# Refining a nanobody against a chalcone isomerase family protein

A tryptophan, next in sequence to a methionine and a phenylalanine, marked the binding site on this gammaproteobacterial chalcone isomerase family protein. Around it, strands, loops and helices offered a largely nonpolar surface.

Target sequence: MALLILTTARAYASPTEQLEPVGSTTLKVMFWTIYDSTLYTNNGEYQGIEPGLALRINYRRNIKRAQLISATRDQWQELDVYDPSFSESWLQELEALLPNIKRGDSITLLIEGDMSATFFHNEKPLGRLRDARFTESFLAIWLAENSAYPKLRNQLLGLN

Starting nanobody: QVQLVESGGGLVQAGGSLRLSCAASGRTPSIAAAGWFRQAPGKEREFVAVVTKILGITDYAHSVKGRFTISRDNAKNTVYLQMNSLKPEDTAVYYCAVLQQSKNEKEFLYWGQGTQVTVSS

Here is the predicted structure of the unmutated complex.
Amino acid sequence: MALLILTTARAYASPTEQLEPVGSTTLKVMFWTIYDSTLYTNNGEYQGIEPGLALRINYRRNIKRAQLISATRDQWQELDVYDPSFSESWLQELEALLPNIKRGDSITLLIEGDMSATFFHNEKPLGRLRDARFTESFLAIWLAENSAYPKLRNQLLGLN
Amino acid sequence: QVQLVESGGGLVQAGGSLRLSCAASGRTPSIAAAGWFRQAPGKEREFVAVVTKILGITDYAHSVKGRFTISRDNAKNTVYLQMNSLKPEDTAVYYCAVLQQSKNEKEFLYWGQGTQVTVSS
């Protein structure tokens, strides 16, 4: 019992341990630092939203679950990828999956081979959303060419 | 170009409440935050409250914390200031402000024309 449990808790490599960093950025609004984030891929290059891509977010302040959900909805609407047929169902799944964030917590998204998205909280699995459209829409928040935050996008992509 | 129109000011007795609104018009894809400032006669404009676009993070001047609440309605492109337990020292012209951050990280602050709030004893 103890050895297997300890091995499971500590033998889970970071979801990014076998991945290479592409770039990093820090989200600041006015005088608040909200989070740092790092994009990872298999070879350290961004070649699109594909399996083995991971986005790690290290939060620098407390964020309530409701704020995460509202921000996601707002970004999907701003990017013109919000679809009432799917988006509210995905937000309900995210709400059930995501915790309230404490300062210092990390959330990592990893794209699986089937294009599903697995979420991690402090390196521990939270759950998996099995819809490639979700994965593409969610990562578009950071990675779409029409991003509202092109400096953050360029920094994540390793561009300057 | 962003245009800001405040409303909801007026005369109210001490202990009363008012709700200010600020409607933004025009195309403003780079707005980072919106907020309220106030200026009493003969004094400098001072910060009252701010809310960020991302995650809706709020902050308040110490003098209004616990009495004022800032919020925004993204669908109406409007920011609100709910002012409760008003005091005569809250008397001022209240200005809506929007912080725009351009793609080259220049920051621009846009102001409304202001709305008068007068709190009588």

All structures were predicted, and each outcome came from comparing computed interfaces, not from measurement. Numbering runs sequentially along each chain, without an antibody scheme. Nanobody residues are identified by position, while names such as W32 always belong to the target.

Initially, the nanobody's CDR2 loop lay against W32, nearby strand residues and the helix bearing L68 and A71, while CDR3 reached M30, P150 and K151. Each design was compared with its parent, the best design up to that point.

1. The swaps were L to Y at position 55 in CDR2 and Q to K at position 101 in CDR3. The leucine had rested on L68 and A71, while the glutamine had no steady partner. Predicted affinity rose, and this design became the parent. In a shifted pose, the tyrosine also reached I34, Y35, Y59 and I63, with a hydrogen bond to Y59 and a backbone hydrogen bond with Q67. The lysine bonded to the K28 backbone. Better filling of the pocket between strands and helix probably contributed, though neither swap was tested alone.

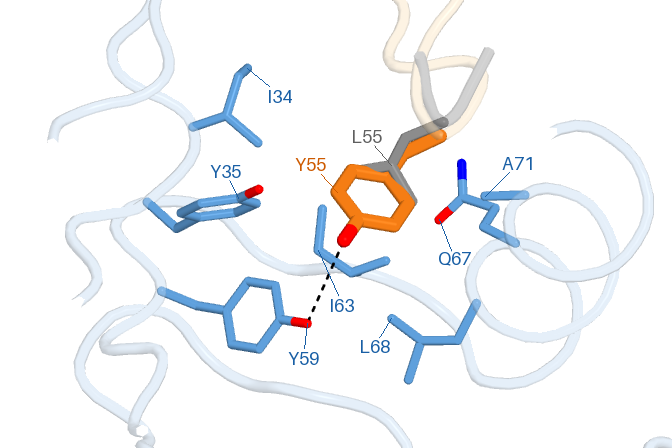
L to Y at position 55, with the old side chain gray, the new one orange, and target residues including Y35, Y59 and L68 blue. Only one of the repeated predictions is pictured each time, with dashes for its possible hydrogen bonds; the text counts only contacts that most of the models share.

2. This design combined A to Y at position 33 in CDR1 with T to S at position 52 and D to E at position 59 in CDR2. The alanine had grazed V29 and M30, the threonine had touched V29 and W32, and the aspartate had lain against W32. Predicted affinity was lower. The tyrosine engaged V29 and M30, but the serine lost W32, position 55 no longer packed against Y59, and the K28 bond disappeared. The new contacts may have come at the expense of better ones.

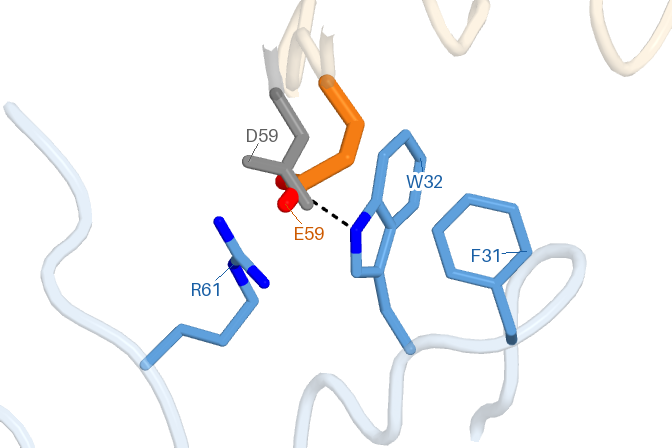
D to E at position 59, beside F31, W32 and R61.

3. Two neighbors changed: I to L at position 54, which had touched L27, and Y to W at position 55, which had filled the pocket. The design was expected to be a weaker binder. The tryptophan added L27 but lacked the Y59 hydrogen bond, and the leucine moved to Q75 and Y149. The pose shifted, separating position 50 from W32 and breaking the K28 bond, perhaps to accommodate the larger ring.

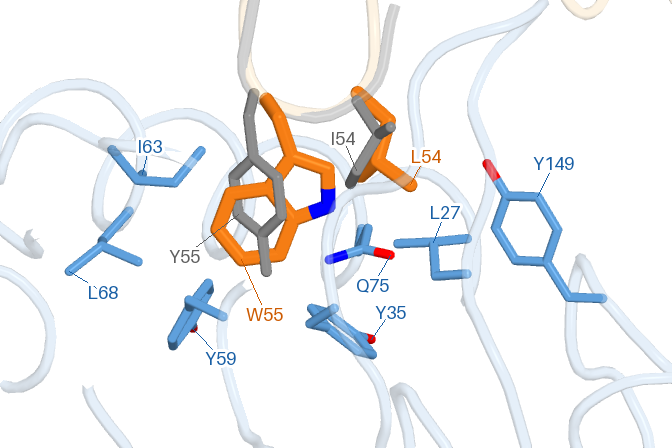
Y to W at position 55 and I to L at position 54, among L27, Y35, Y59 and Y149.

4. The swaps A to G at position 32 in CDR1 and I to T at position 54 replaced residues that had brushed V29 and leaned on L27, respectively. Predicted affinity fell. The glycine made no steady contact, and the threonine traded L27 for a hydrogen bond to Y149. Packing against Y59 and the K28 bond were also lost. A polar contact apparently did not repay these losses.

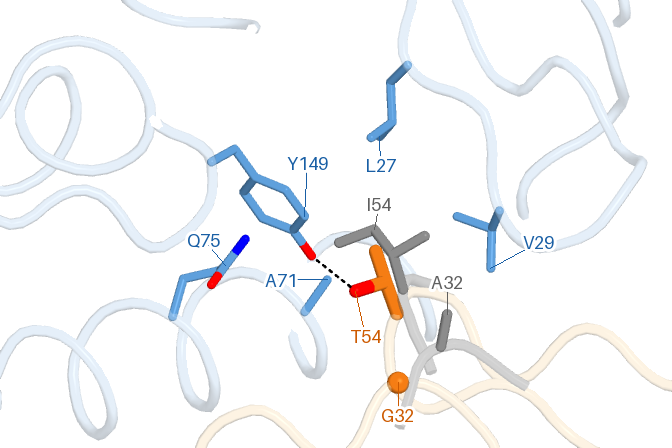
I to T at position 54 and A to G at position 32, with L27, V29 and Y149.

5. Next came T to I at position 52, which sat against V29 and W32, and E to D at position 105 in CDR3, which touched K151. Predicted affinity was higher, and both swaps were kept. Each new residue retained the same partners, while the framework phenylalanine at position 47 gained contact with W32. Isoleucine plausibly suited its nonpolar neighbors better, but the contacts did not reveal which swap mattered.

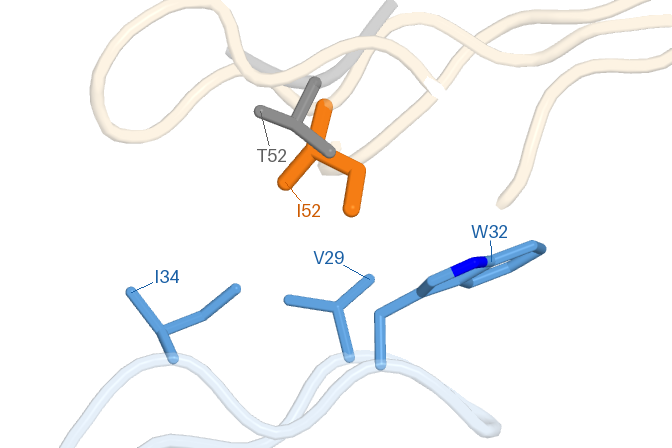
T to I at position 52, with V29, W32 and I34.

6. In CDR3, K to F at position 101 accompanied D to Q at position 105. The lysine had bonded to the K28 backbone, and the aspartate had met K151. Predicted affinity hardly moved, so the parent stayed. The phenylalanine found Y149 while the glutamine had no steady partner, suggesting that gains and losses balanced.

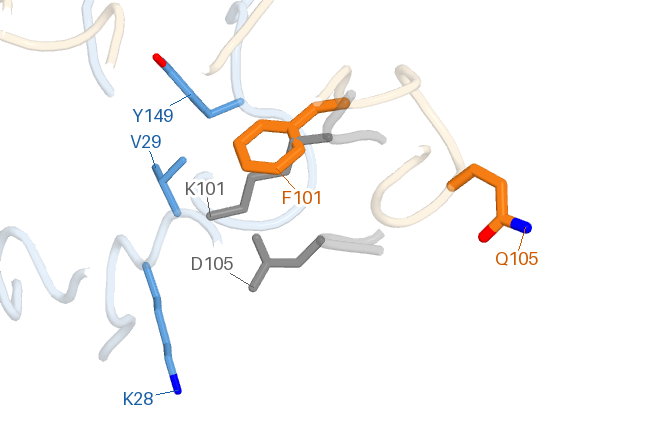
D to Q at position 105 and K to F at position 101 near K28, V29 and Y149, with the parent laid onto the new pose.

7. This design carried K to R at position 53, Y to F at position 55 and D to T at position 59. The lysine had formed a salt bridge with E78, and the tyrosine and aspartate had hydrogen-bonded to Y59 and W32, respectively. Together the swaps were expected to hurt. All three polar links vanished, although the phenylalanine preserved the pocket packing and the threonine bonded to R61. Any of those losses could have been responsible.

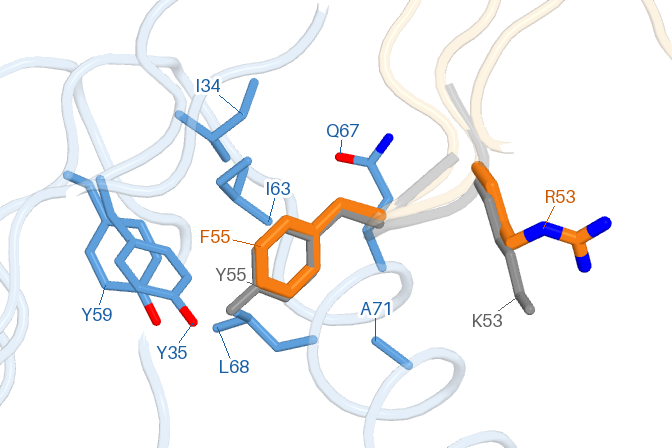
Y to F at position 55 and K to R at position 53, with Y35, Y59, I63 and Q67.

8. The swaps were I to L at position 54, L to I at position 99 and L to I at position 109. The first position had touched L27, the second M30, and the third nothing consistently. The design was expected to be a stronger binder and became the parent. Position 54 added I34, while in CDR3 position 99 added V29 and position 109 reached M30. Position 52 lost V29 and position 57 lost I63, but altered branching may have improved the overall fit.

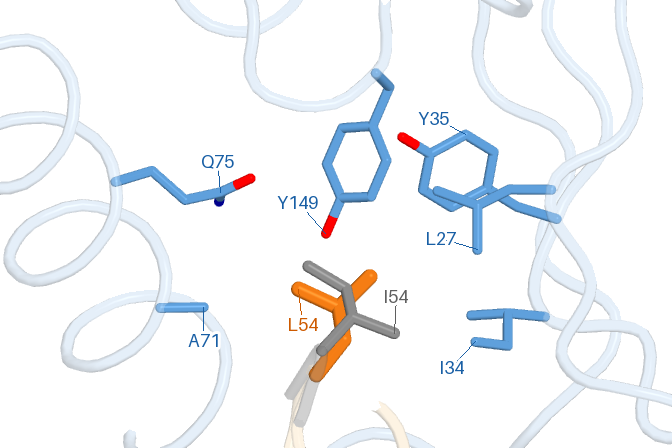
I to L at position 54, among L27, I34, Y35 and Y149.

9. Within CDR2, V to W at position 50 joined Y to H at position 55 and I to E at position 57. The valine had touched W32, the tyrosine had occupied the pocket, and the isoleucine had met I34 and R61. Predicted affinity fell sharply. No reliable pose emerged, so crowding near W32 and lost nonpolar packing remained conjectures.

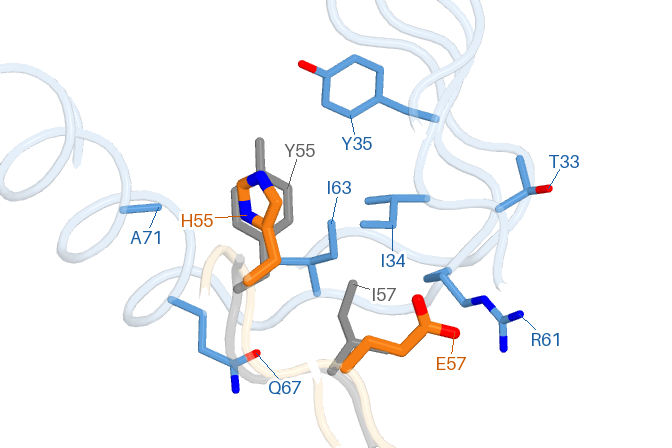
Y to H at position 55 and I to E at position 57, laid onto the parent's pose near I34, Y35 and R61.

10. The design combined I to F at position 52, Y to R at position 55 and D to E at position 105. The old residues had contacted W32, the pocket and, faintly, K151. Predicted affinity was far lower. The nanobody could not be placed with confidence, although burying a charge in the nonpolar pocket would plausibly be costly.

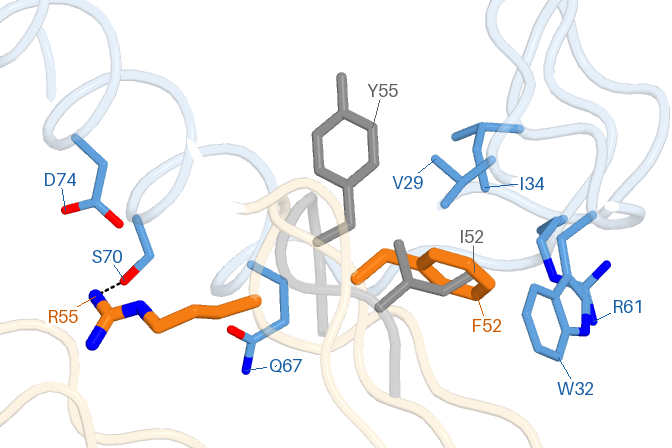
Y to R at position 55 and I to F at position 52, with V29, W32, Q67 and D74.

11. Here the swaps were I to Y at position 52, Y to H at position 55 and I to Y at position 57. The isoleucines had covered W32, I34 and R61, flanking the pocket tyrosine in sequence. A much weaker binder was expected, and its pose was uncertain. Histidine, shared with design 9, was a reasonable suspect, but two added rings could also have disturbed the fit.

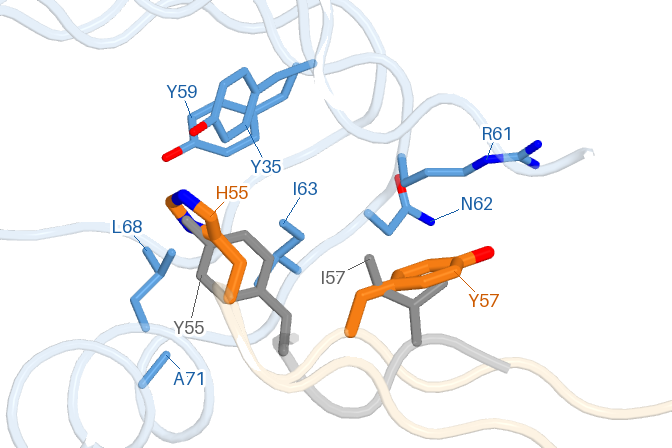
Y to H at position 55 and I to Y at position 57, with Y35, Y59, R61 and I63.

12. Two aspartates were replaced, by D to G at position 59 and D to Y at position 105. The first had packed against W32 and hydrogen-bonded to it, and the second had only skimmed K151. Predicted affinity was about the same, and the parent was retained. The tyrosine engaged K28, Y149 and L152, but the glycine nearly released W32, and M30 exchanged positions 107 and 109 for 47 and 50. These effects may have cancelled.

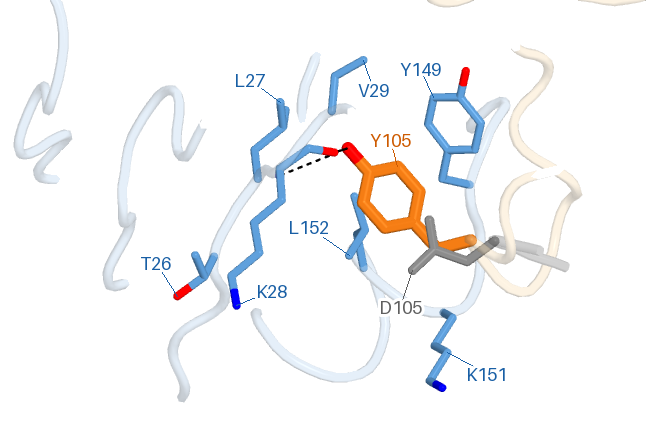
D to Y at position 105, among K28, Y149, K151 and L152.

13. The swaps G to S at position 56 in CDR2 and K to P at position 103 in CDR3 altered residues that had just brushed Q67 and P150, respectively. They left predicted affinity essentially unchanged and were not kept. Both new residues made only glancing contacts, which probably explained the indifference.

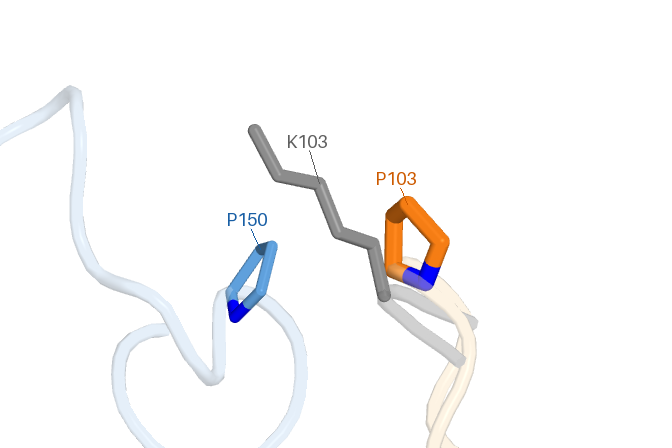
K to P at position 103, beside P150.

14. This design paired L to I at position 54, which had touched L27 and I34, with Y to S at position 55 in the pocket. Predicted affinity fell steeply. The isoleucine met L27, Q75 and Y149, but the serine scarcely reached the pocket walls, and a few gains elsewhere did not compensate. Since earlier parents had carried that isoleucine, losing the ring was the likelier cause.

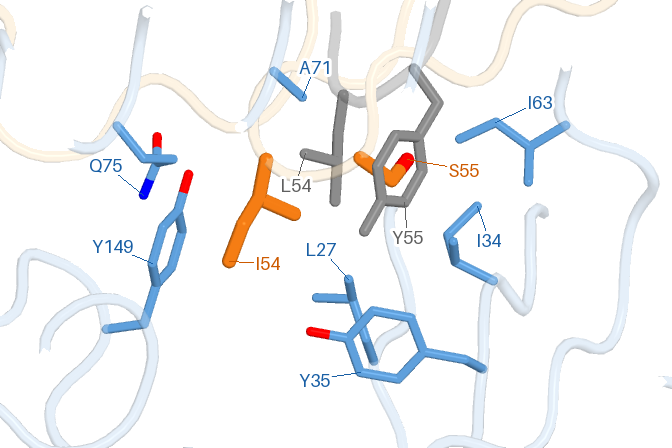
Y to S at position 55 and L to I at position 54, with L27, I34, I63 and A71.

15. The swaps were G to S at position 56, D to L at position 59 and E to Q at position 107 in CDR3. The glycine had grazed Q67, while the aspartate and glutamate had packed against and hydrogen-bonded to W32 and M30, respectively. Predicted affinity rose, and all three were kept. The serine made a backbone hydrogen bond with Q67, and the leucine lay against W32 and R61. The glutamine bonded to the backbones of K28 and M30, while position 101 switched from K28 to the A148 backbone. An amide can both donate and accept hydrogen bonds, which may have suited this stretch of backbone, though its effect was not isolated.

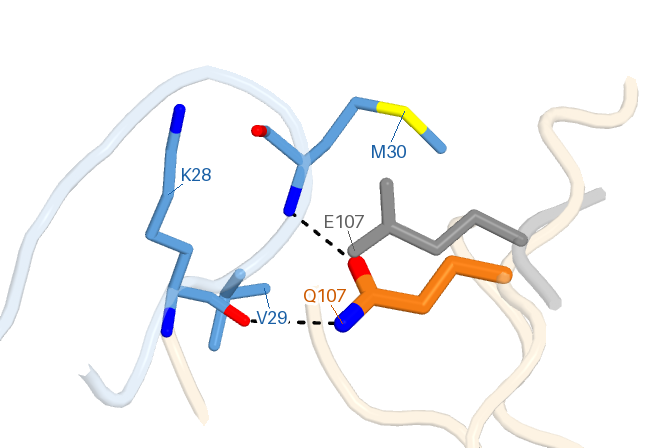
E to Q at position 107, with K28, V29 and M30.

Design 15 was the best overall, with a confidently modelled interface and a far higher predicted affinity than the starting nanobody.

Final sequence: QVQLVESGGGLVQAGGSLRLSCAASGRTPSIAAAGWFRQAPGKEREFVAVVIKLYSITLYAHSVKGRFTISRDNAKNTVYLQMNSLKPEDTAVYYCAVIQKSKNDKQFIYWGQGTQVTVSS

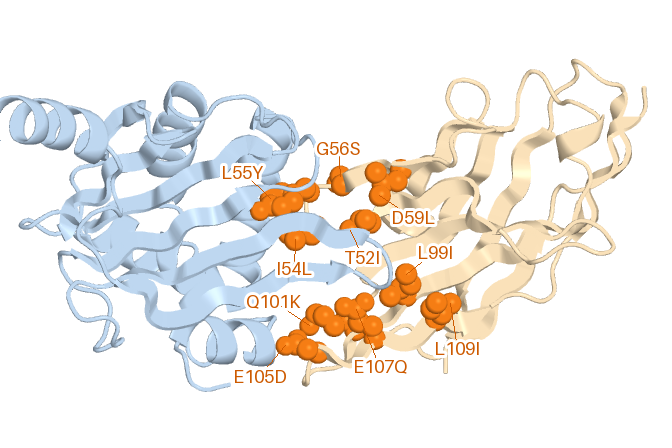
The final complex, with the target pale blue, the nanobody pale orange, and side chains that differ from the start as orange spheres.

Above all, the predictions favored tyrosine at position 55, filling the pocket lined by I34, Y35, Y59, I63, Q67, L68 and A71. Its packing persisted in the final model, whereas its hydrogen bond to Y59 did not. Around it, they favored aliphatic side chains at positions 50, 52, 54, 57 and 59, covering L27, V29, W32 and I34, with phenylalanine at position 47 also meeting W32. In CDR3, the preferred combination placed isoleucines at positions 99 and 109 against M30, and polar residues at positions 101, 105 and 107 within bonding reach of the target's backbone.

The predictions disfavored designs with small, more polar or charged replacements at position 55 most strongly, and also those with serine at position 52, threonine at position 54, or added rings at positions 50, 52 or 57. Because swaps always came in groups, these preferences were inferences from combinations.